Designing a nanobody against a Vibrionaceae acetyltransferase

The nanobody covers a chemically mixed surface on an acetyltransferase from Vibrionaceae. One part is a helix that displays leucine and methionine side chains beside a lysine. Around it lie acidic and aromatic residues, along with strands bearing both arginines and glutamates.

Target sequence: MNFTITTSNLILRDFTPSDVKHYVYQCQDPKYQRYYNEEDCSIEKSTLLANMFIEQALESPRTQYHLAIQCKFSGHYLGLAALRLEPKNQASIGCGLARNRQGKGVAEEAMLALVNYGFNQLDVKRVYAETLSSNKAAIRLCKRVGMSIDCERTNDRFFKDKWWTTTVLHMTR

Starting nanobody: DVQLQASGGGSVQAGGSLRLSCVASQNLTRFILVGWYRQVPGSQRERVALIRLSTITYAGSVEGRFTISRDNAKNSIYLQMNNLKPEDSAVYYCRAEAERSYWGQGTQVTVSS

Residues are numbered sequentially along each chain, without an antibody numbering scheme. All structures and changes in binding described here come from computer modelling of the interface, and none is measured. Each variant carries one mutation and is compared with the current lead, which at first is the starting nanobody.

1. What happens when R30→H is made in the nanobody's CDR1? Predicted binding is essentially unchanged. The arginine rests against target R84, putting like charges close together. Histidine leaves that neighbour, hydrogen bonds to target T63 and Q64, and lies against Q64. Elsewhere, binder E99 gains a salt bridge to R84, while binder N27 loses its hydrogen bond to T63. The gains and losses may simply cancel, and the current lead keeps R30.

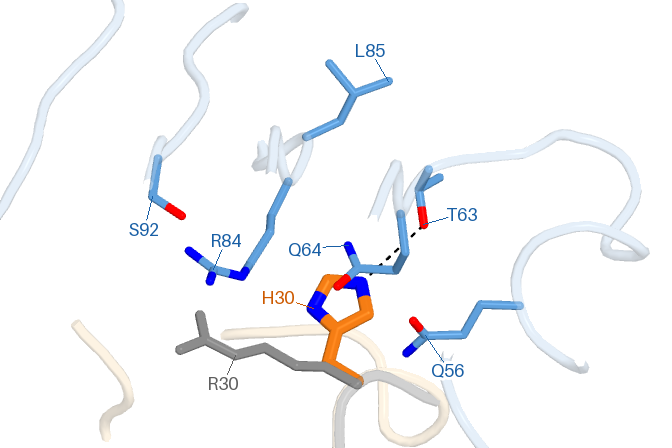
Binder mutation R30→H near target T63, Q64 and R84, with the old side chain in gray, the new one in orange and target residues in blue. Only one of the repeated predictions is pictured each time, with dashes for its possible hydrogen bonds; only those that persist from model to model count as bonds in the text.

2. How does Q26→F, also in CDR1, affect the design? It is predicted to weaken binding. The glutamine sits against target E86 and hydrogen bonds to it, a good match between an amide and an acidic side chain. A phenylalanine ring cannot donate that bond, which may account for the loss. The model cannot place this variant reliably, however, so its contacts are unknown. Q26 stays.

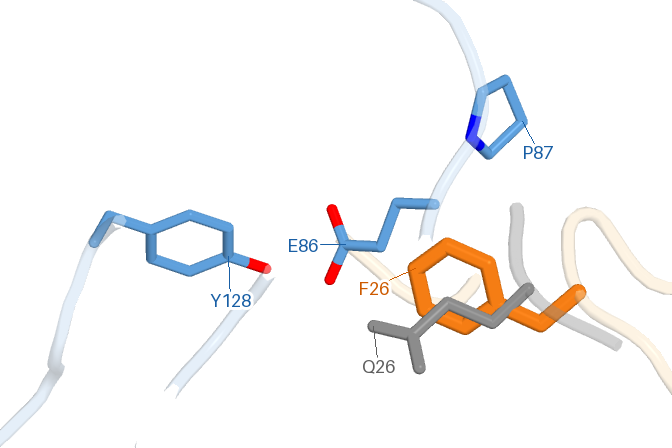
Q26→F in the binder, shown with target E86, P87 and Y128.

3. What comes of I32→V, which shortens a CDR1 side chain by one carbon? The variant is predicted to bind much more tightly. Isoleucine lies against K45, L48, L49 and M52 on the target helix, whereas valine keeps the hydrophobic partners and clears the lysine. Binder L53 now settles onto L48 and M52, and binder R95 forms a salt bridge with target E39, although binder E97 no longer nestles against K45. The smaller side chain plausibly lets the neighbouring loops seat better. This variant becomes the current lead.

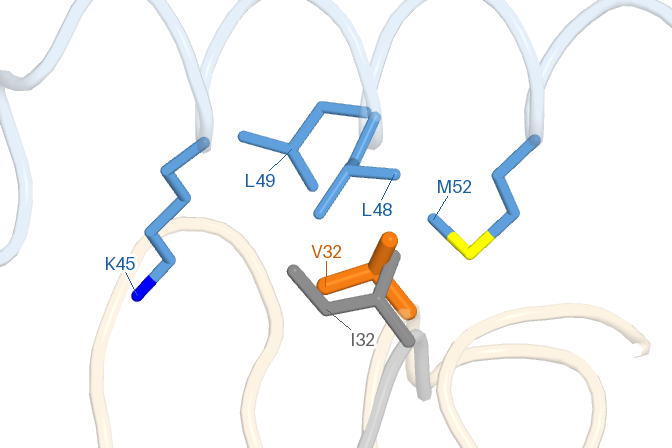
I32→V in the binder, beside target K45, L48, L49 and M52.

4. Does R100→W in CDR3 make a difference? The predicted effect is neutral. Arginine hydrogen bonds to the backbone of target Y35 and lies along Y36 and R157, despite sharing a positive charge with R157. Tryptophan keeps the contact with Y36 and R157, reaches F159 and removes the charge repulsion. It also gives up the hydrogen bond, and binder E99 loses contact with Y36. Aromatic packing seems to be an even trade for the polar bond, so R100 is retained.

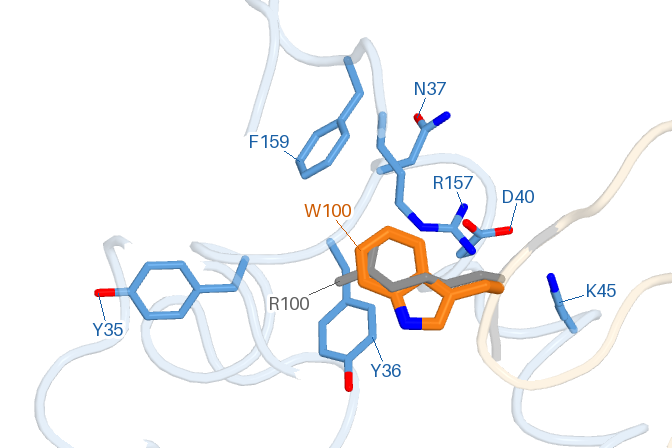
R100→W in the binder, with target Y35, Y36, R157 and F159.

5. What follows from adding a hydroxyl to CDR3 with A98→S? This mutation is predicted to boost binding. Alanine and serine both make a backbone hydrogen bond with target K45, and no new interaction appears, so the contacts do not explain the gain. The hydroxyl might influence the shape of the loop, but that is conjecture. S98 joins V32 in the current lead.

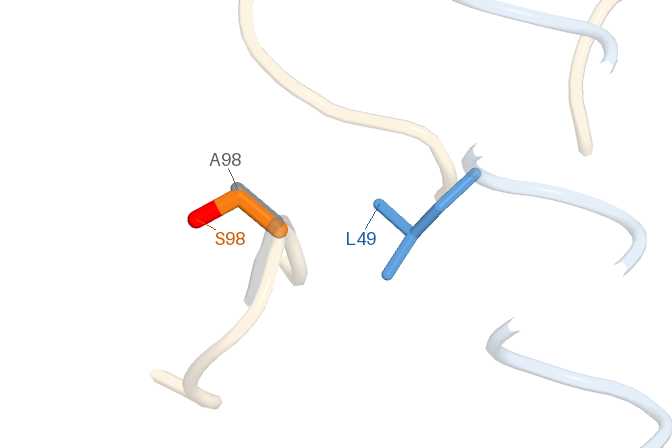
A98→S in the binder, shown with target L49.

6. How does the isomer swap L53→I in CDR2 fare? It is predicted to diminish binding sharply. Leucine fits against target L48 and M52, while isoleucine only grazes L48. The two have the same atoms, but isoleucine branches right next to the backbone and leucine branches one carbon farther out. That difference probably leaves less hydrophobic bulk where the helix can meet it. The current lead keeps L53.

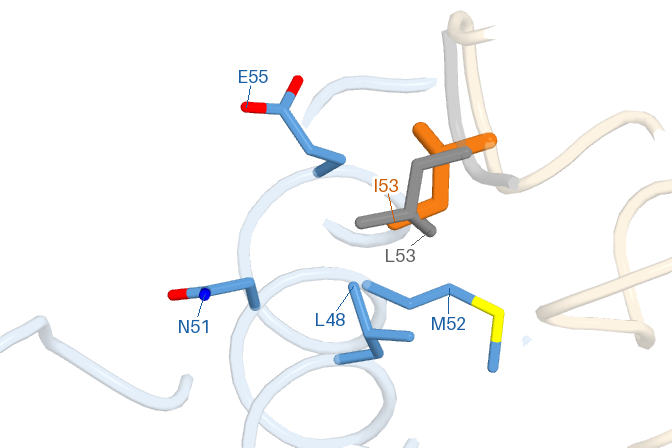
L53→I in the binder, facing target L48, N51, M52 and E55.

7. What does V32→L do in CDR1? The predicted effect is strongly negative. In the current lead, valine touches target L48 and L49, and leucine extends the contact to K45 and M52. Binder E97 also comes to rest on K45, and binder E99 gains a backbone hydrogen bond with it. Yet binder R95 loses its salt bridge to target E39, and binder S101 loses its hydrogen bonds with target D40 and R157. The extra bulk appears to shift CDR3 away from useful polar partners, a cost that wider contact with the helix does not repay. V32 remains.

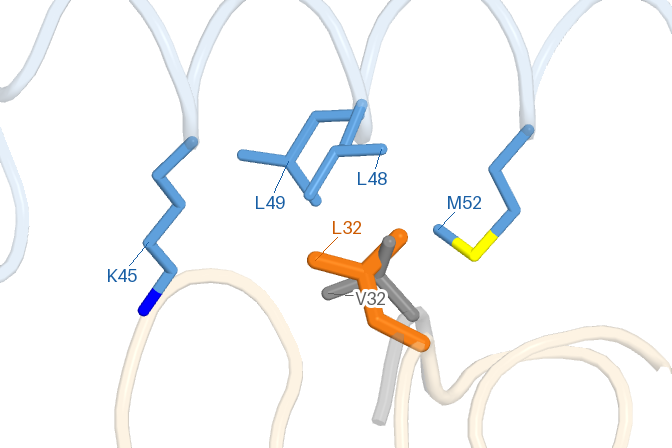
V32→L in the binder, against target K45, L48, L49 and M52.

8. Where does L53→M in CDR2 leave the design? It is predicted to bind about as well as the current lead. Leucine contacts target L48 and M52, whereas methionine keeps M52 and exchanges L48 for N51 and E55. Its flexible, unbranched chain seems to find a comparable resting place a little farther along the helix. With no clear advantage, the mutation is not carried forward.

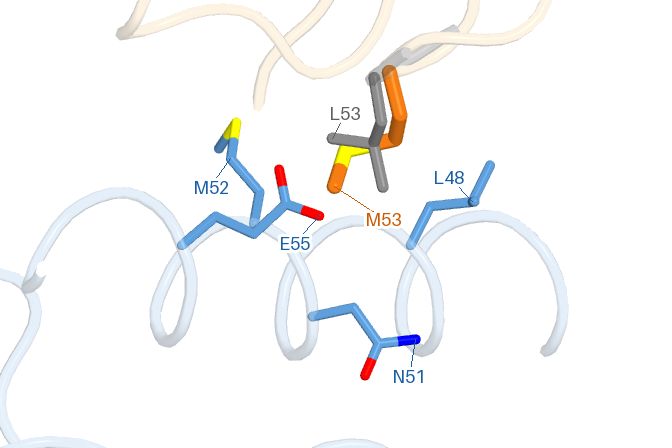
L53→M in the binder, alongside target L48, N51, M52 and E55.

9. What happens when V32→I restores the starting residue, now with S98 present? The variant is predicted to bind far worse. Like leucine, isoleucine adds target K45 and M52 to valine's contacts with L48 and L49, and binder E97 and E99 gain interactions with K45. Again the salt bridge from binder R95 to target E39 disappears, as does the hydrogen bond from binder S101 to target D40. Since both larger residues behave this way, size looks more important here than branching. The current lead keeps valine.

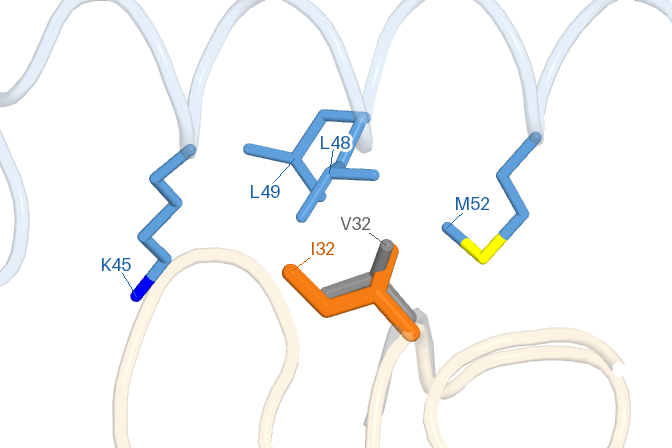
V32→I in the binder, with target K45, L48, L49 and M52.

10. How does the design respond to R52→W in CDR2? The mutation is predicted to weaken binding greatly. The binder's arginine makes only glancing contact with target L48, and tryptophan presses against it more fully. An aromatic ring on a leucine would ordinarily look favorable, so the contacts leave this result unexplained. The lost charge or the ring's bulk might disturb the nanobody's own loop. R52 is kept.

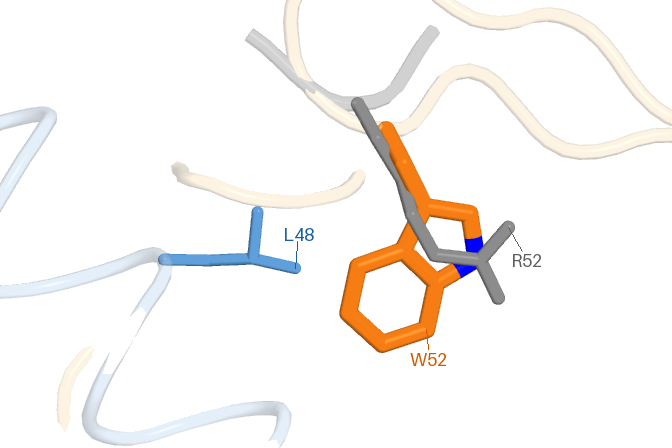
R52→W in the binder, next to target L48.

11. What is the effect of S101→N in CDR3? This variant is predicted to bind much more weakly. Serine hydrogen bonds to target D40 and K45 and makes a backbone hydrogen bond with R157. Asparagine preserves the bonds to D40 and K45 but drops the one to R157. Binder E99 trades its contact with target Y36 for a salt bridge to R84, and binder R95 loses its salt bridge to E39. The amide may be rearranging CDR3 without adding a useful contact of its own. S101 stays in the current lead.

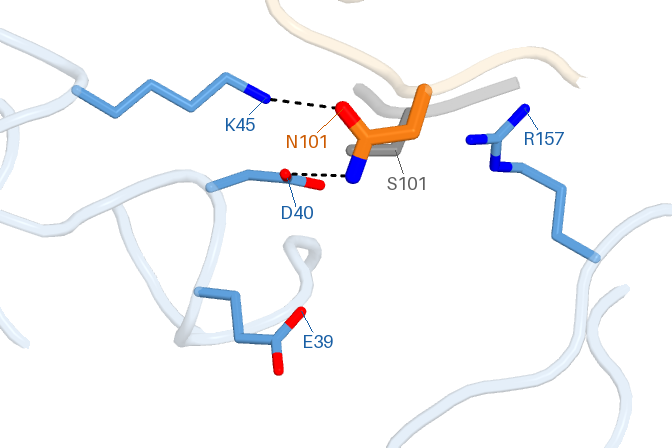
S101→N in the binder, among target E39, D40, K45 and R157.

12. What results from placing an aromatic ring in CDR2 with L53→F? The predicted effect is negative. Phenylalanine meets the same target residues as leucine, L48 and M52, so the choice of partners does not account for the drop. A flat, rigid ring may fit this part of the helix less comfortably than leucine or methionine does. L53 is retained.

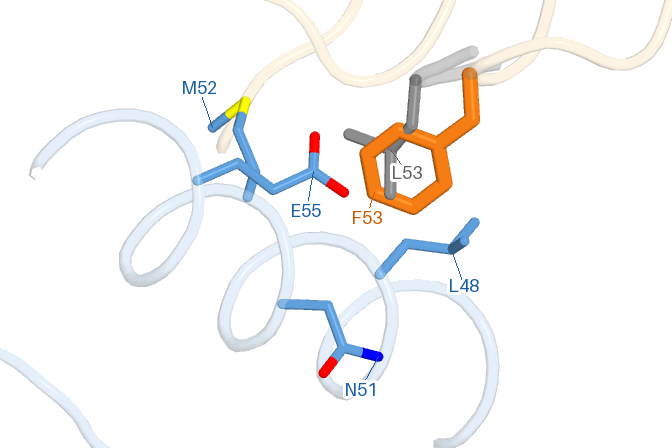
L53→F in the binder, opposite target L48, N51, M52 and E55.

13. How does F31→W, a swap between aromatic residues in CDR1, turn out? It is predicted to diminish binding greatly. The phenylalanine only brushes target M52, and the tryptophan variant yields no trustworthy binding arrangement to compare. With so little direct contact, F31 may matter mainly for the shape of CDR1, which a larger ring could upset. The current lead keeps F31.

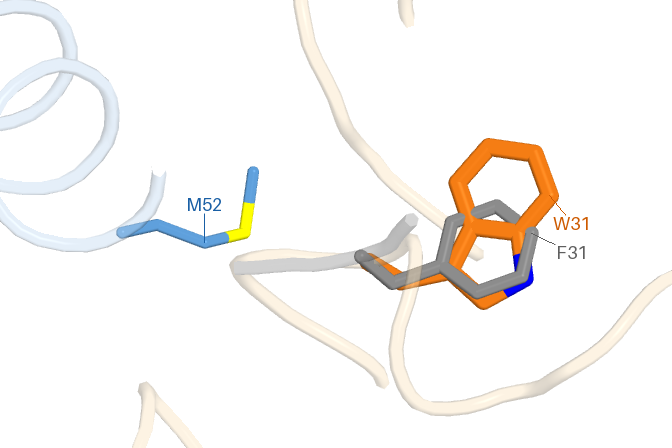
F31→W in the binder, near target M52.

14. What does S101→H bring to CDR3? It is predicted to strengthen binding. Histidine keeps serine's hydrogen bond to target D40, gives up those with K45 and R157, and lays its ring against N37, E39 and D40. Binder E99 exchanges its contact with target Y36 for a salt bridge to R84. Asparagine also causes that exchange and loses the R157 bond, so neither change explains the opposite outcomes. More likely, histidine benefits from covering the acidic patch while leaving the salt bridge from binder R95 to target E39 intact. This variant becomes the current lead.

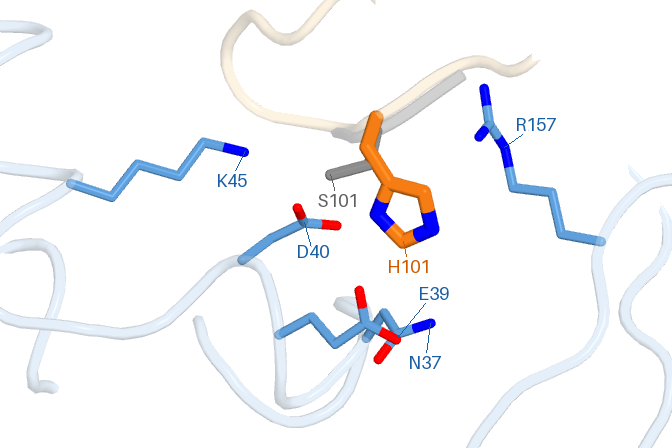
S101→H in the binder, with target N37, E39, D40, K45 and R157.

15. What happens when F31→A removes the ring from this CDR1 position? The variant is predicted to bind far more weakly. Phenylalanine's contact with target M52 is marginal, and the alanine variant cannot be placed on the target with any certainty. Both enlarging and shrinking this residue are costly in the model, which fits a role in supporting the loop, though the contacts cannot confirm it. F31 stays.

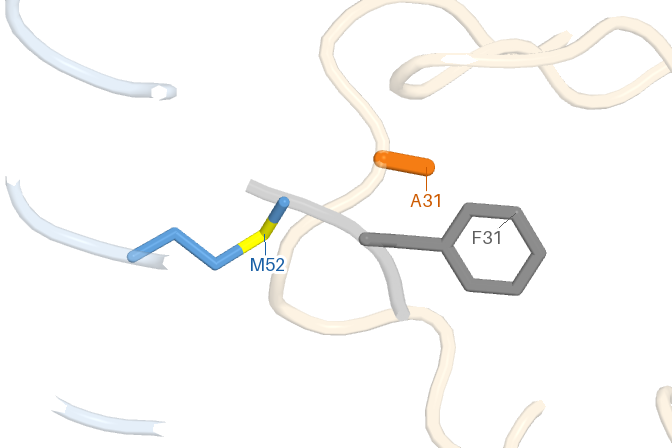
F31→A in the binder, shown with target M52.

The best design overall combines I32→V, A98→S and S101→H. It is predicted to bind much more tightly than the starting nanobody, and its interface is modelled with confidence.

Final nanobody: DVQLQASGGGSVQAGGSLRLSCVASQNLTRFVLVGWYRQVPGSQRERVALIRLSTITYAGSVEGRFTISRDNAKNSIYLQMNNLKPEDSAVYYCRAESERHYWGQGTQVTVSS

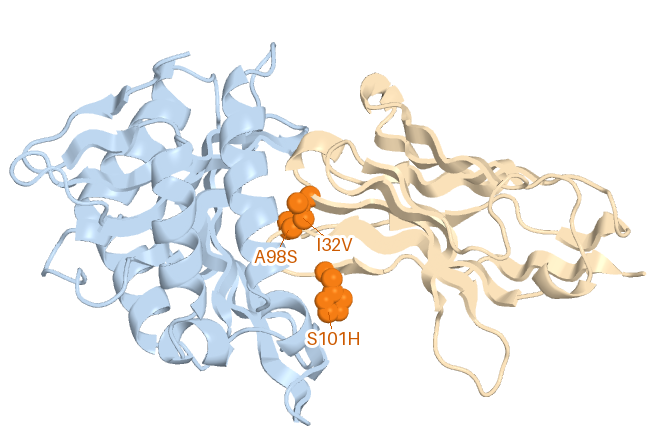
The whole final complex, with the target in pale blue, the binder in pale orange and the side chains that differ from the start as orange spheres.

For this target, the predictions favor closely sized hydrophobic side chains against L48, L49 and M52 of the helix. Valine suits binder position 32, where isoleucine and leucine appear too large. Leucine suits position 53, with methionine about equal and both isoleucine and phenylalanine disfavored.

In CDR3, the predictions favor serine at 98 and histidine at 101, whose ring covers target N37, E39 and D40. The salt bridge from binder R95 to target E39 looks worth protecting, since each variant that loses it is predicted to bind much worse. Binder E97 and E99 supply acidic partners for target K45 and R84, and position 100 accepts arginine or tryptophan against target Y36 and R157.

Elsewhere, the modelled interface pairs binder D1 with target R153, N27 with target T63, and T29 with target Q56 and E59, though these binder positions are not varied. Position 30 tolerates arginine or histidine. The predictions favor keeping the binder's polar Q26 opposite target E86, and keeping F31 and R52 despite their scant contact with the target. They weigh against adding bulk merely to touch more of the helix.